Biochemist: The target is the uracil-DNA glycosylase-like domain-containing protein from Candidatus Woesearchaeota.

Target sequence: MKKESKMNNKLLLIGGYPKGYEEPFHTKTPSGKILRGILKKNKIEAVLFDLWCNEKEENREKLSSKIKLKLLEYHKKGFILVALGRKVQRVLNNYSLPCNYLPHPASRNKNLVLDLEKGLRELNGKL

Starting binder: QSLVEAFRRILRELKRRTKSPFDRLIFETGEERLDEVADNDDGSPETVRDKFEDILRTVREILRN

Folding the sequences together gives this model.
Amino acid sequence: MKKESKMNNKLLLIGGYPKGYEEPFHTKTPSGKILRGILKKNKIEAVLFDLWCNEKEENREKLSSKIKLKLLEYHKKGFILVALGRKVQRVLNNYSLPCNYLPHPASRNKNLVLDLEKGLRELNGKL
Amino acid sequence: QSLVEAFRRILRELKRRTKSPFDRLIFETGEERLDEVADNDDGSPETVRDKFEDILRTVREILRN
Repeated sequence: MKKESKMNNKLLLIGGYPKGYEEPFHTKTPSGKILRGILKKNKIEAVLFDLWCNEKEENREKLSSKIKLKLLEYHKKGFILVALGRKVQRVLNNYSLPCNYLPHPASRNKNLVLDLEKGLRELNGKL
Repeated sequence: QSLVEAFRRILRELKRRTKSPFDRLIFETGEERLDEVADNDDGSPETVRDKFEDILRTVREILRN
């Protein structure tokens, strides 16, 4: 039996909306390519999650009760809720949902993308 | 409806007795979910009842963790 570390934290990485694809941070999007690349490079397991179905709903910045319950469920199950970007962070805070902030993966500032990678490693418990 | 009111009463009683702001938020969100189902679901009465029961189950499961 291969011995594996079981001390990695459970991460829920929260974005806005899937941009017309079937899953959050789809590999065909710039943000999905970057985020999933970081996760693969660092062997970080995470659940990817979007707050909204589309841009219109994202612009309203309202969370449906179904989405709120799912987030509360993840939190109670010990997931670290990670807001990717300031808009997501602000919305989660408005609903009193505790979260950690990390930069959005499609940030044009390479220093922010490096901060994202460092933050993911720290939250995963690989420091 | 009498059914939705019964389920709402259960959640409101649990919310009234809780001291935890986080658990209160869970119950409040459960009430919102009941109302959304009641207002927007045009399924059979059995289907709507199952959805209400699923909402309660979800709330209880969340609180157990």

Structural biologist: None of these binders has been made or assayed, so every structure and outcome is computed.

Biochemist: The first candidate carries L25M + I62K. How does it fare?

Structural biologist: It is predicted to bind worse than the start. The swaps put a flexible methionine in the binder's second helix and a charge in its third. Neither design settles into a reliable position on the target, so contacts cannot explain the difference. We keep the start as the working design.

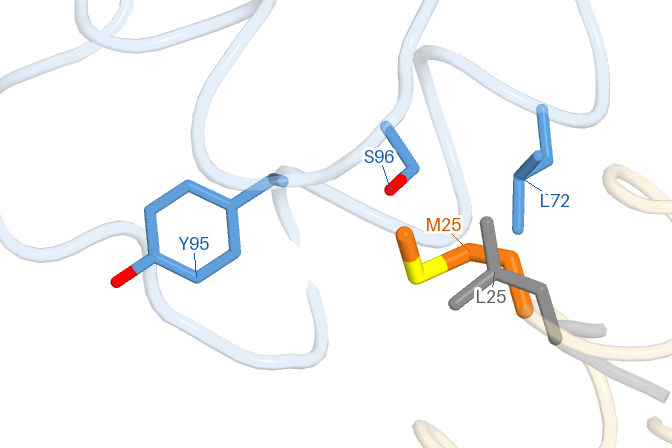
L25M near target L72, Y95 and S96, with the old side chain gray, the new one orange and target residues blue. Only one of the repeated predictions is pictured each time, with dashes for its possible hydrogen bonds; a bond that most other predictions lack is treated as absent in the text.

Biochemist: What about N65Q, in the loop at the binder's end?

Structural biologist: That comes out ahead in the prediction and becomes the working design. The binder now has a defined placement, with its Q65 lying against target K76 and K77. Glutamine keeps the amide but adds a methylene, which may help it reach those lysines.

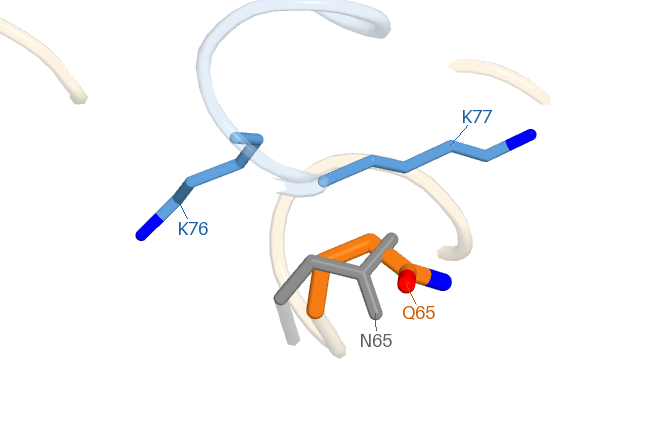
N65Q with target K76 and K77.

Biochemist: And I26N, in the second helix?

Structural biologist: The calculation strongly disfavors it. Binder I26 rests on target L72, and with asparagine the docking becomes uncertain. A small polar amide is probably a poor partner for that hydrophobic side chain.

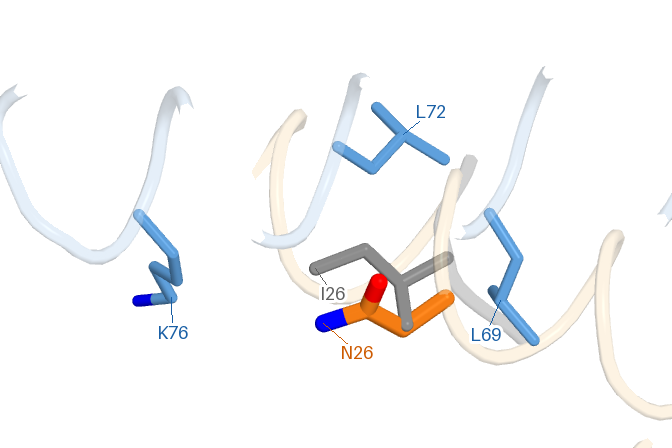
I26N, laid onto the earlier design's pose, with target L69, L72 and K76.

Biochemist: What does E36A do, further along that helix?

Structural biologist: It is predicted to weaken binding. Binder E36 hydrogen-bonds to both the side chain and the backbone of target S65. Alanine's methyl can do neither, which may be why no clear binding mode remains.

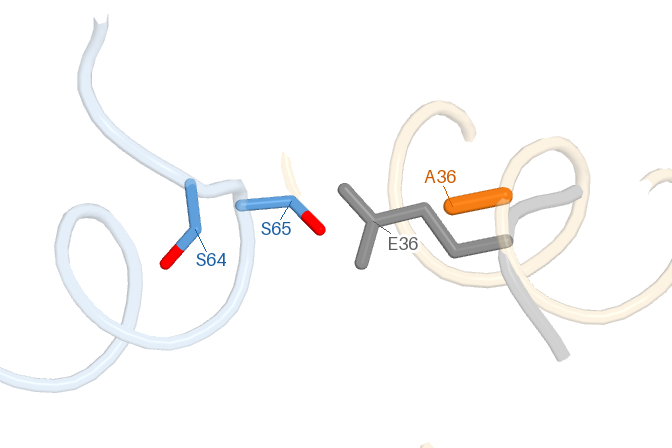
E36A with target S64 and S65.

Biochemist: How about D23N, also in the second helix?

Structural biologist: It falls behind in the prediction. Binder D23 forms a salt bridge with target K76, while the asparagine version has no dependable placement. The two side chains are nearly the same size, so the charge seems to matter.

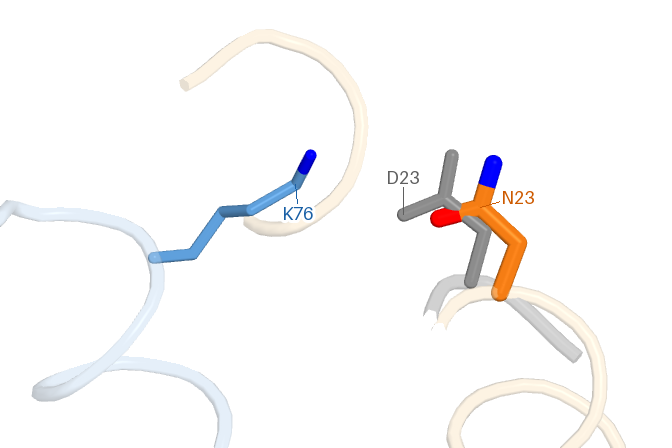
D23N with target K76.

Biochemist: What happens with E32L, on the same helix?

Structural biologist: Predicted binding is much worse. Binder E32 pairs with the positive charge of target K68. Leucine suits a helix but cannot form that salt bridge, and the complex is no longer well defined.

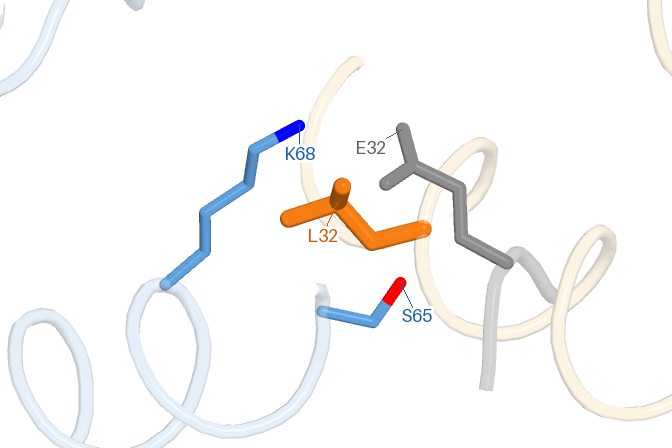
E32L with target S65 and K68.

Biochemist: And R33Q + I62L together?

Structural biologist: The pair is heavily disfavored by the calculation. In the working design, R33 on the second helix leans on target S65 and K66, while I62 on the third nestles against target L69, E73 and K76. This candidate has no convincing fit. The shorter glutamine or leucine's different branching could be responsible, and we cannot separate them.

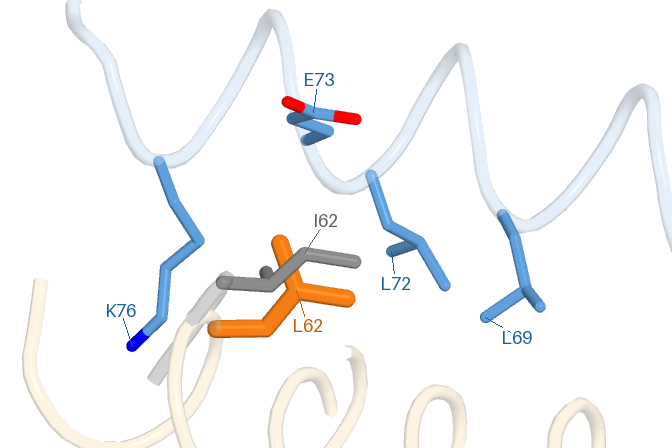
I62L with target L69, L72, E73 and K76.

Biochemist: What does the prediction make of E32Y?

Structural biologist: It comes out far behind, with its position on the target unresolved. Tyrosine can hydrogen-bond, but like leucine it lacks the charge that binder E32 offers target K68. Both results suggest that an acid belongs here.

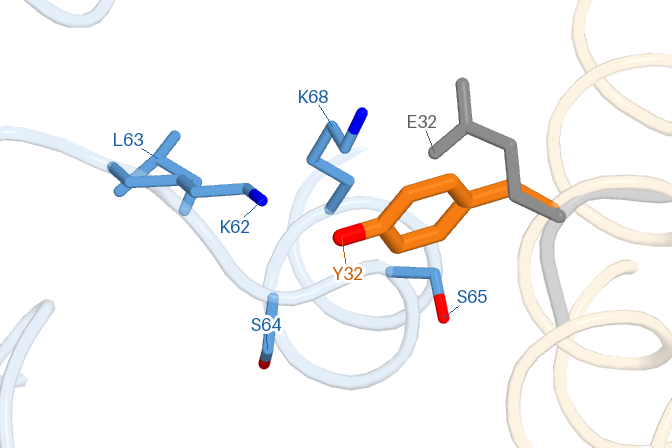
E32Y, laid onto the earlier design's pose, near target S64, S65 and K68.

Biochemist: How does F22I do, early in the second helix?

Structural biologist: It is predicted to bind far better, and becomes the working design. Binder F22 lies against target L72, H75 and K76, whereas I22 sits against H75 and P98. Binder I26 also gains contact with target K76, while binder T29 loses target L72. The smaller side chain may let the helix seat more comfortably while still supplying hydrophobic surface.

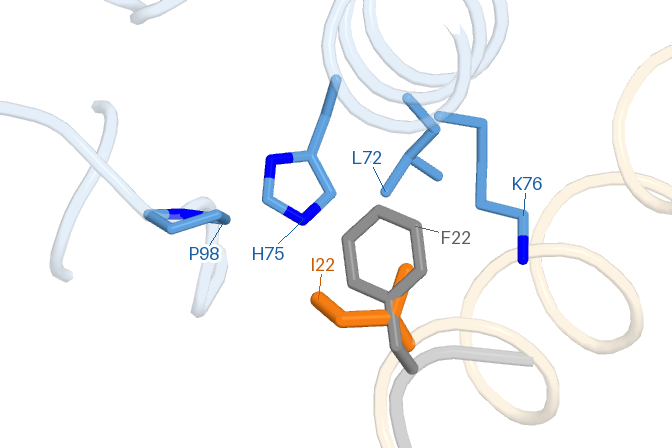
F22I with target L72, H75, K76 and P98.

Biochemist: What about E32K + Q65M?

Structural biologist: They are predicted to weaken binding sharply. Binder K32 touches target S65, but the salt bridge to target K68 is gone, with a like charge in the acid's place. Binder M65 makes no lasting contact where glutamine meets target K76 and K77. Binder L25 does pick up target K68, but either loss could outweigh that.

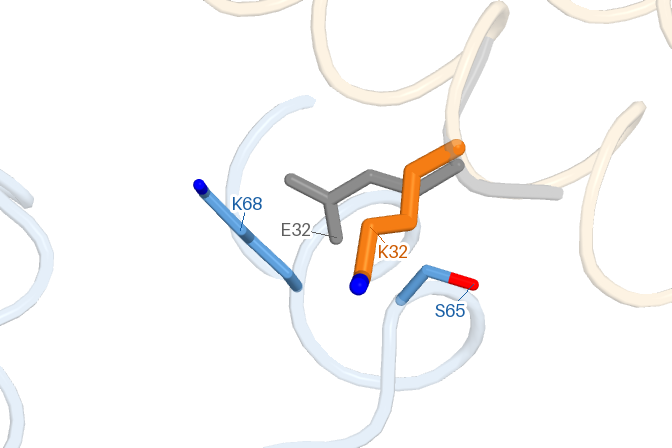
E32K with target S65 and K68.

Biochemist: And the combination R33A + I62R?

Structural biologist: The calculation puts it far behind, without a trustworthy docking. Alanine removes a positive charge close to target K66, but also most of the side chain that covers target S65 and K66. Arginine puts a long, charged group where binder I62 fits against target L69, E73 and K76. Either could be costly.

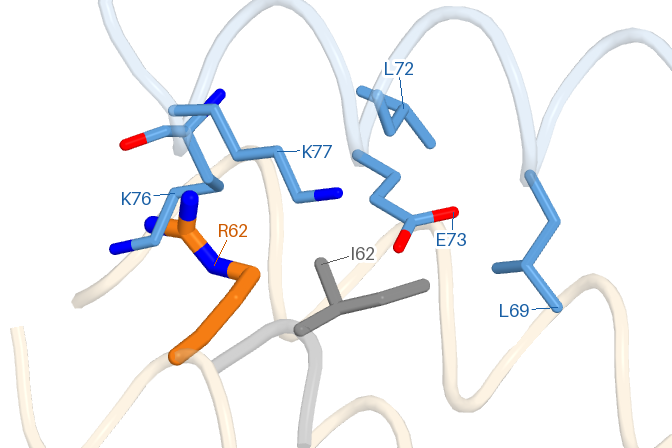
I62R, laid onto the earlier design's pose, near target L69, E73 and K76.

Biochemist: How does F7H + R33L turn out?

Structural biologist: It is favored by the calculation, and both swaps join the working design. Binder L33 keeps arginine's contacts with target S65 and K66, adds L69, and carries no charge to repel K66. Binder I22 also reaches target L72, and binder E32 gains a hydrogen bond to target S65. Position 7, in the first helix, has no persistent target contact with either residue. That makes leucine the likelier contributor, though neither swap appears alone.

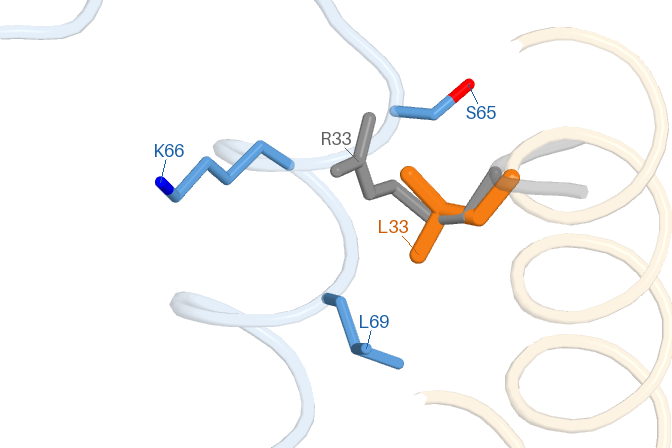
R33L with target S65, K66 and L69.

Biochemist: What is the effect of D23E + Q65N?

Structural biologist: The candidate is predicted to bind much worse. Binder E23 only grazes target K76, where aspartate makes a salt bridge, and binder N65 keeps target K77 but loses K76. Both swaps preserve the chemical group while altering its reach, so length appears to matter around this lysine, though their shares of the loss are unknown.

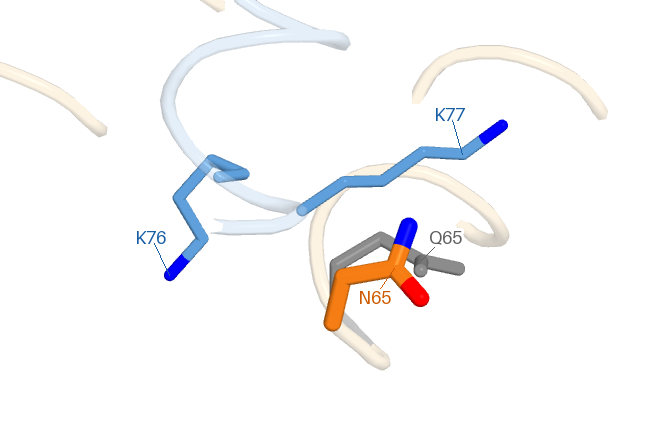
Q65N with target K76 and K77.

Biochemist: What does I26T do?

Structural biologist: It trails by a wide margin in the prediction. Binder I26 sits against target L72 and K76, whereas threonine merely brushes L69 and L72, and binder T58 comes to rest on target L69. Threonine branches like isoleucine but is smaller and polar. Taken with asparagine, that suggests this position needs hydrophobic bulk.

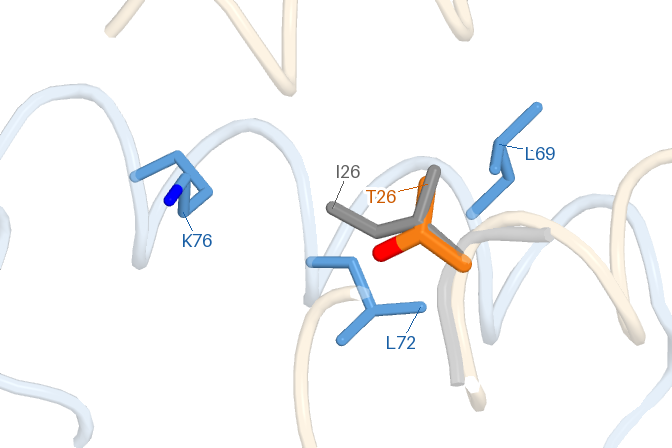
I26T with target L69, L72 and K76.

Biochemist: And I22M + D23L, side by side?

Structural biologist: The calculation disfavors them strongly and finds no reliable arrangement. Flexible methionine may fit target L72, H75 and P98 less snugly than isoleucine, and leucine cannot keep the salt bridge to target K76. Losing that charge is also unfavorable in D23N, but methionine's part stays unclear.

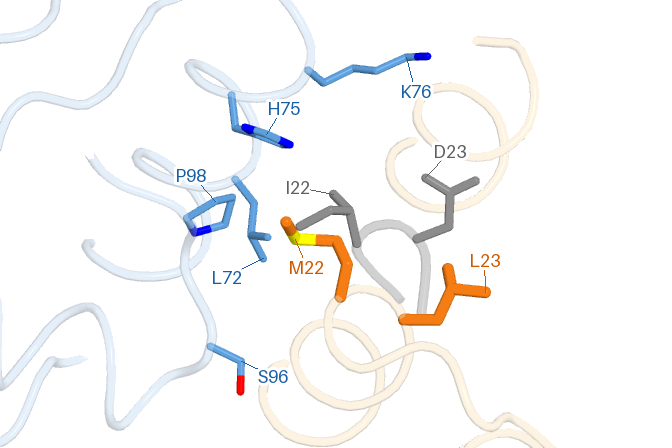
I22M + D23L with target L72, H75, K76 and P98.

Biochemist: What about Q1S, in the binder's opening loop?

Structural biologist: Predicted binding is essentially unchanged. Neither glutamine nor serine holds any contact with the target, so there is little to gain or lose. The working design keeps Q1.

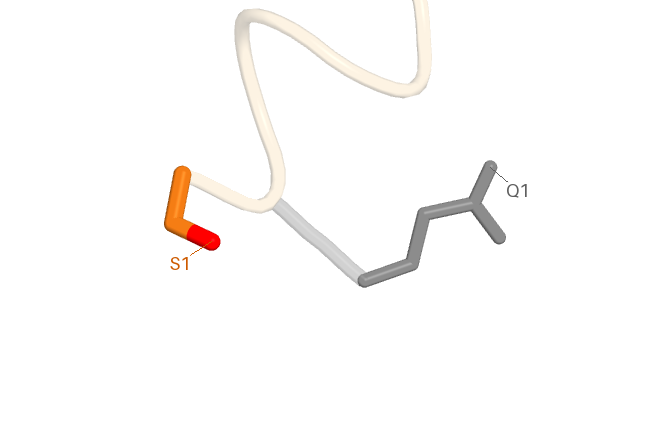
Q1S, with the old binder laid onto the new pose and no target residue close enough to draw.

Biochemist: How does L25F + L33I compare?

Structural biologist: It comes out well behind in the prediction, and its placement is uncertain. In the working design, L25 touches target L72, and L33 covers target S65, K66 and L69. Both replacements are hydrophobic, so shape is the likely issue: the ring may crowd the interface, or isoleucine's branch near the backbone may fit poorly.

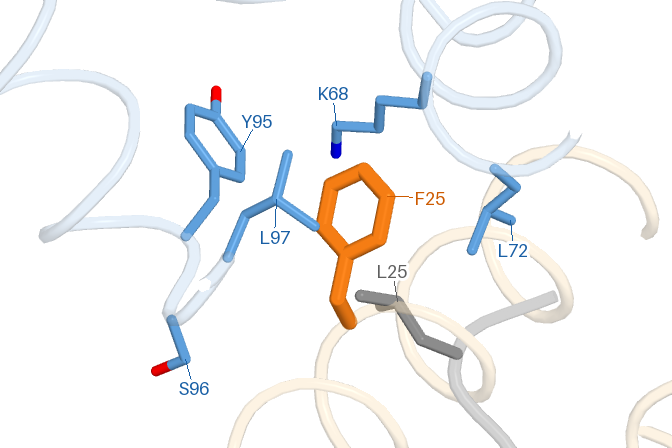
L25F near target K68, L72 and Y95.

Biochemist: And P21R, in the second helix?

Structural biologist: The prediction leaves it about level. Binder P21 has no regular partner on the target, while arginine hydrogen-bonds to the backbone of target S96. However, binder I22 loses target L72, so the effects may cancel. We keep proline.

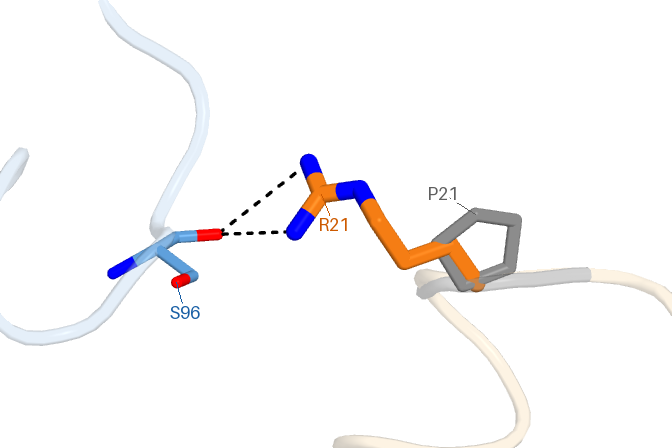
P21R with target S96.

Biochemist: Which design is best overall?

Structural biologist: The one carrying F7H + F22I + R33L + N65Q. It is predicted to bind far better than the start, and its modelled interface is well defined.

Final binder: QSLVEAHRRILRELKRRTKSPIDRLIFETGEELLDEVADNDDGSPETVRDKFEDILRTVREILRQ

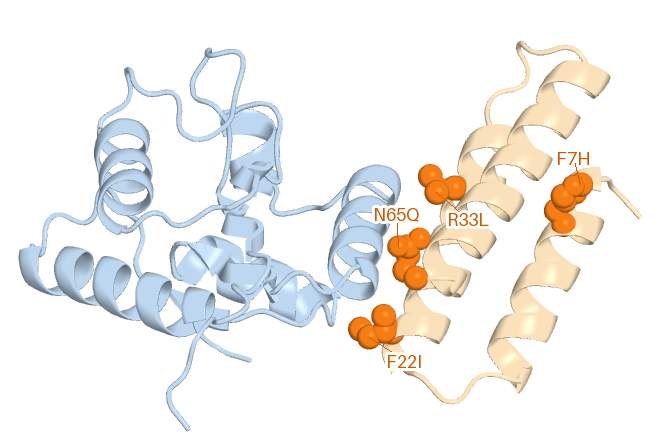
The final complex, with the target pale blue, the binder pale orange and side chains that differ from the start as orange spheres.

Biochemist: So what does this target want from a binder?

Structural biologist: The predictions favor a hydrophobic strip flanked by acids, mostly on the binder's second helix. Binder I22, L25 and I26 gather around target L72, with I22 extending to H75 and P98. Binder L33 and I62 meet target L69, as does binder T29, which is never varied. Isoleucine is preferred over phenylalanine at 22 and over smaller polar residues at 26. The preferences for leucine at 25 and 33 and isoleucine at 62 are less certain, since they rest on paired swaps.

Around that strip, the calculation favors binder D23 for target K76, binder E32 for target K68 and S65, and binder E36 for target S65. At the binder's tip, it favors a glutamine that spans target K76 and K77. The changes to avoid are removing those acids, making the hydrophobic strip polar and, probably, placing positive charges beside the target's lysines. Even a chemically similar swap needs the right length and shape.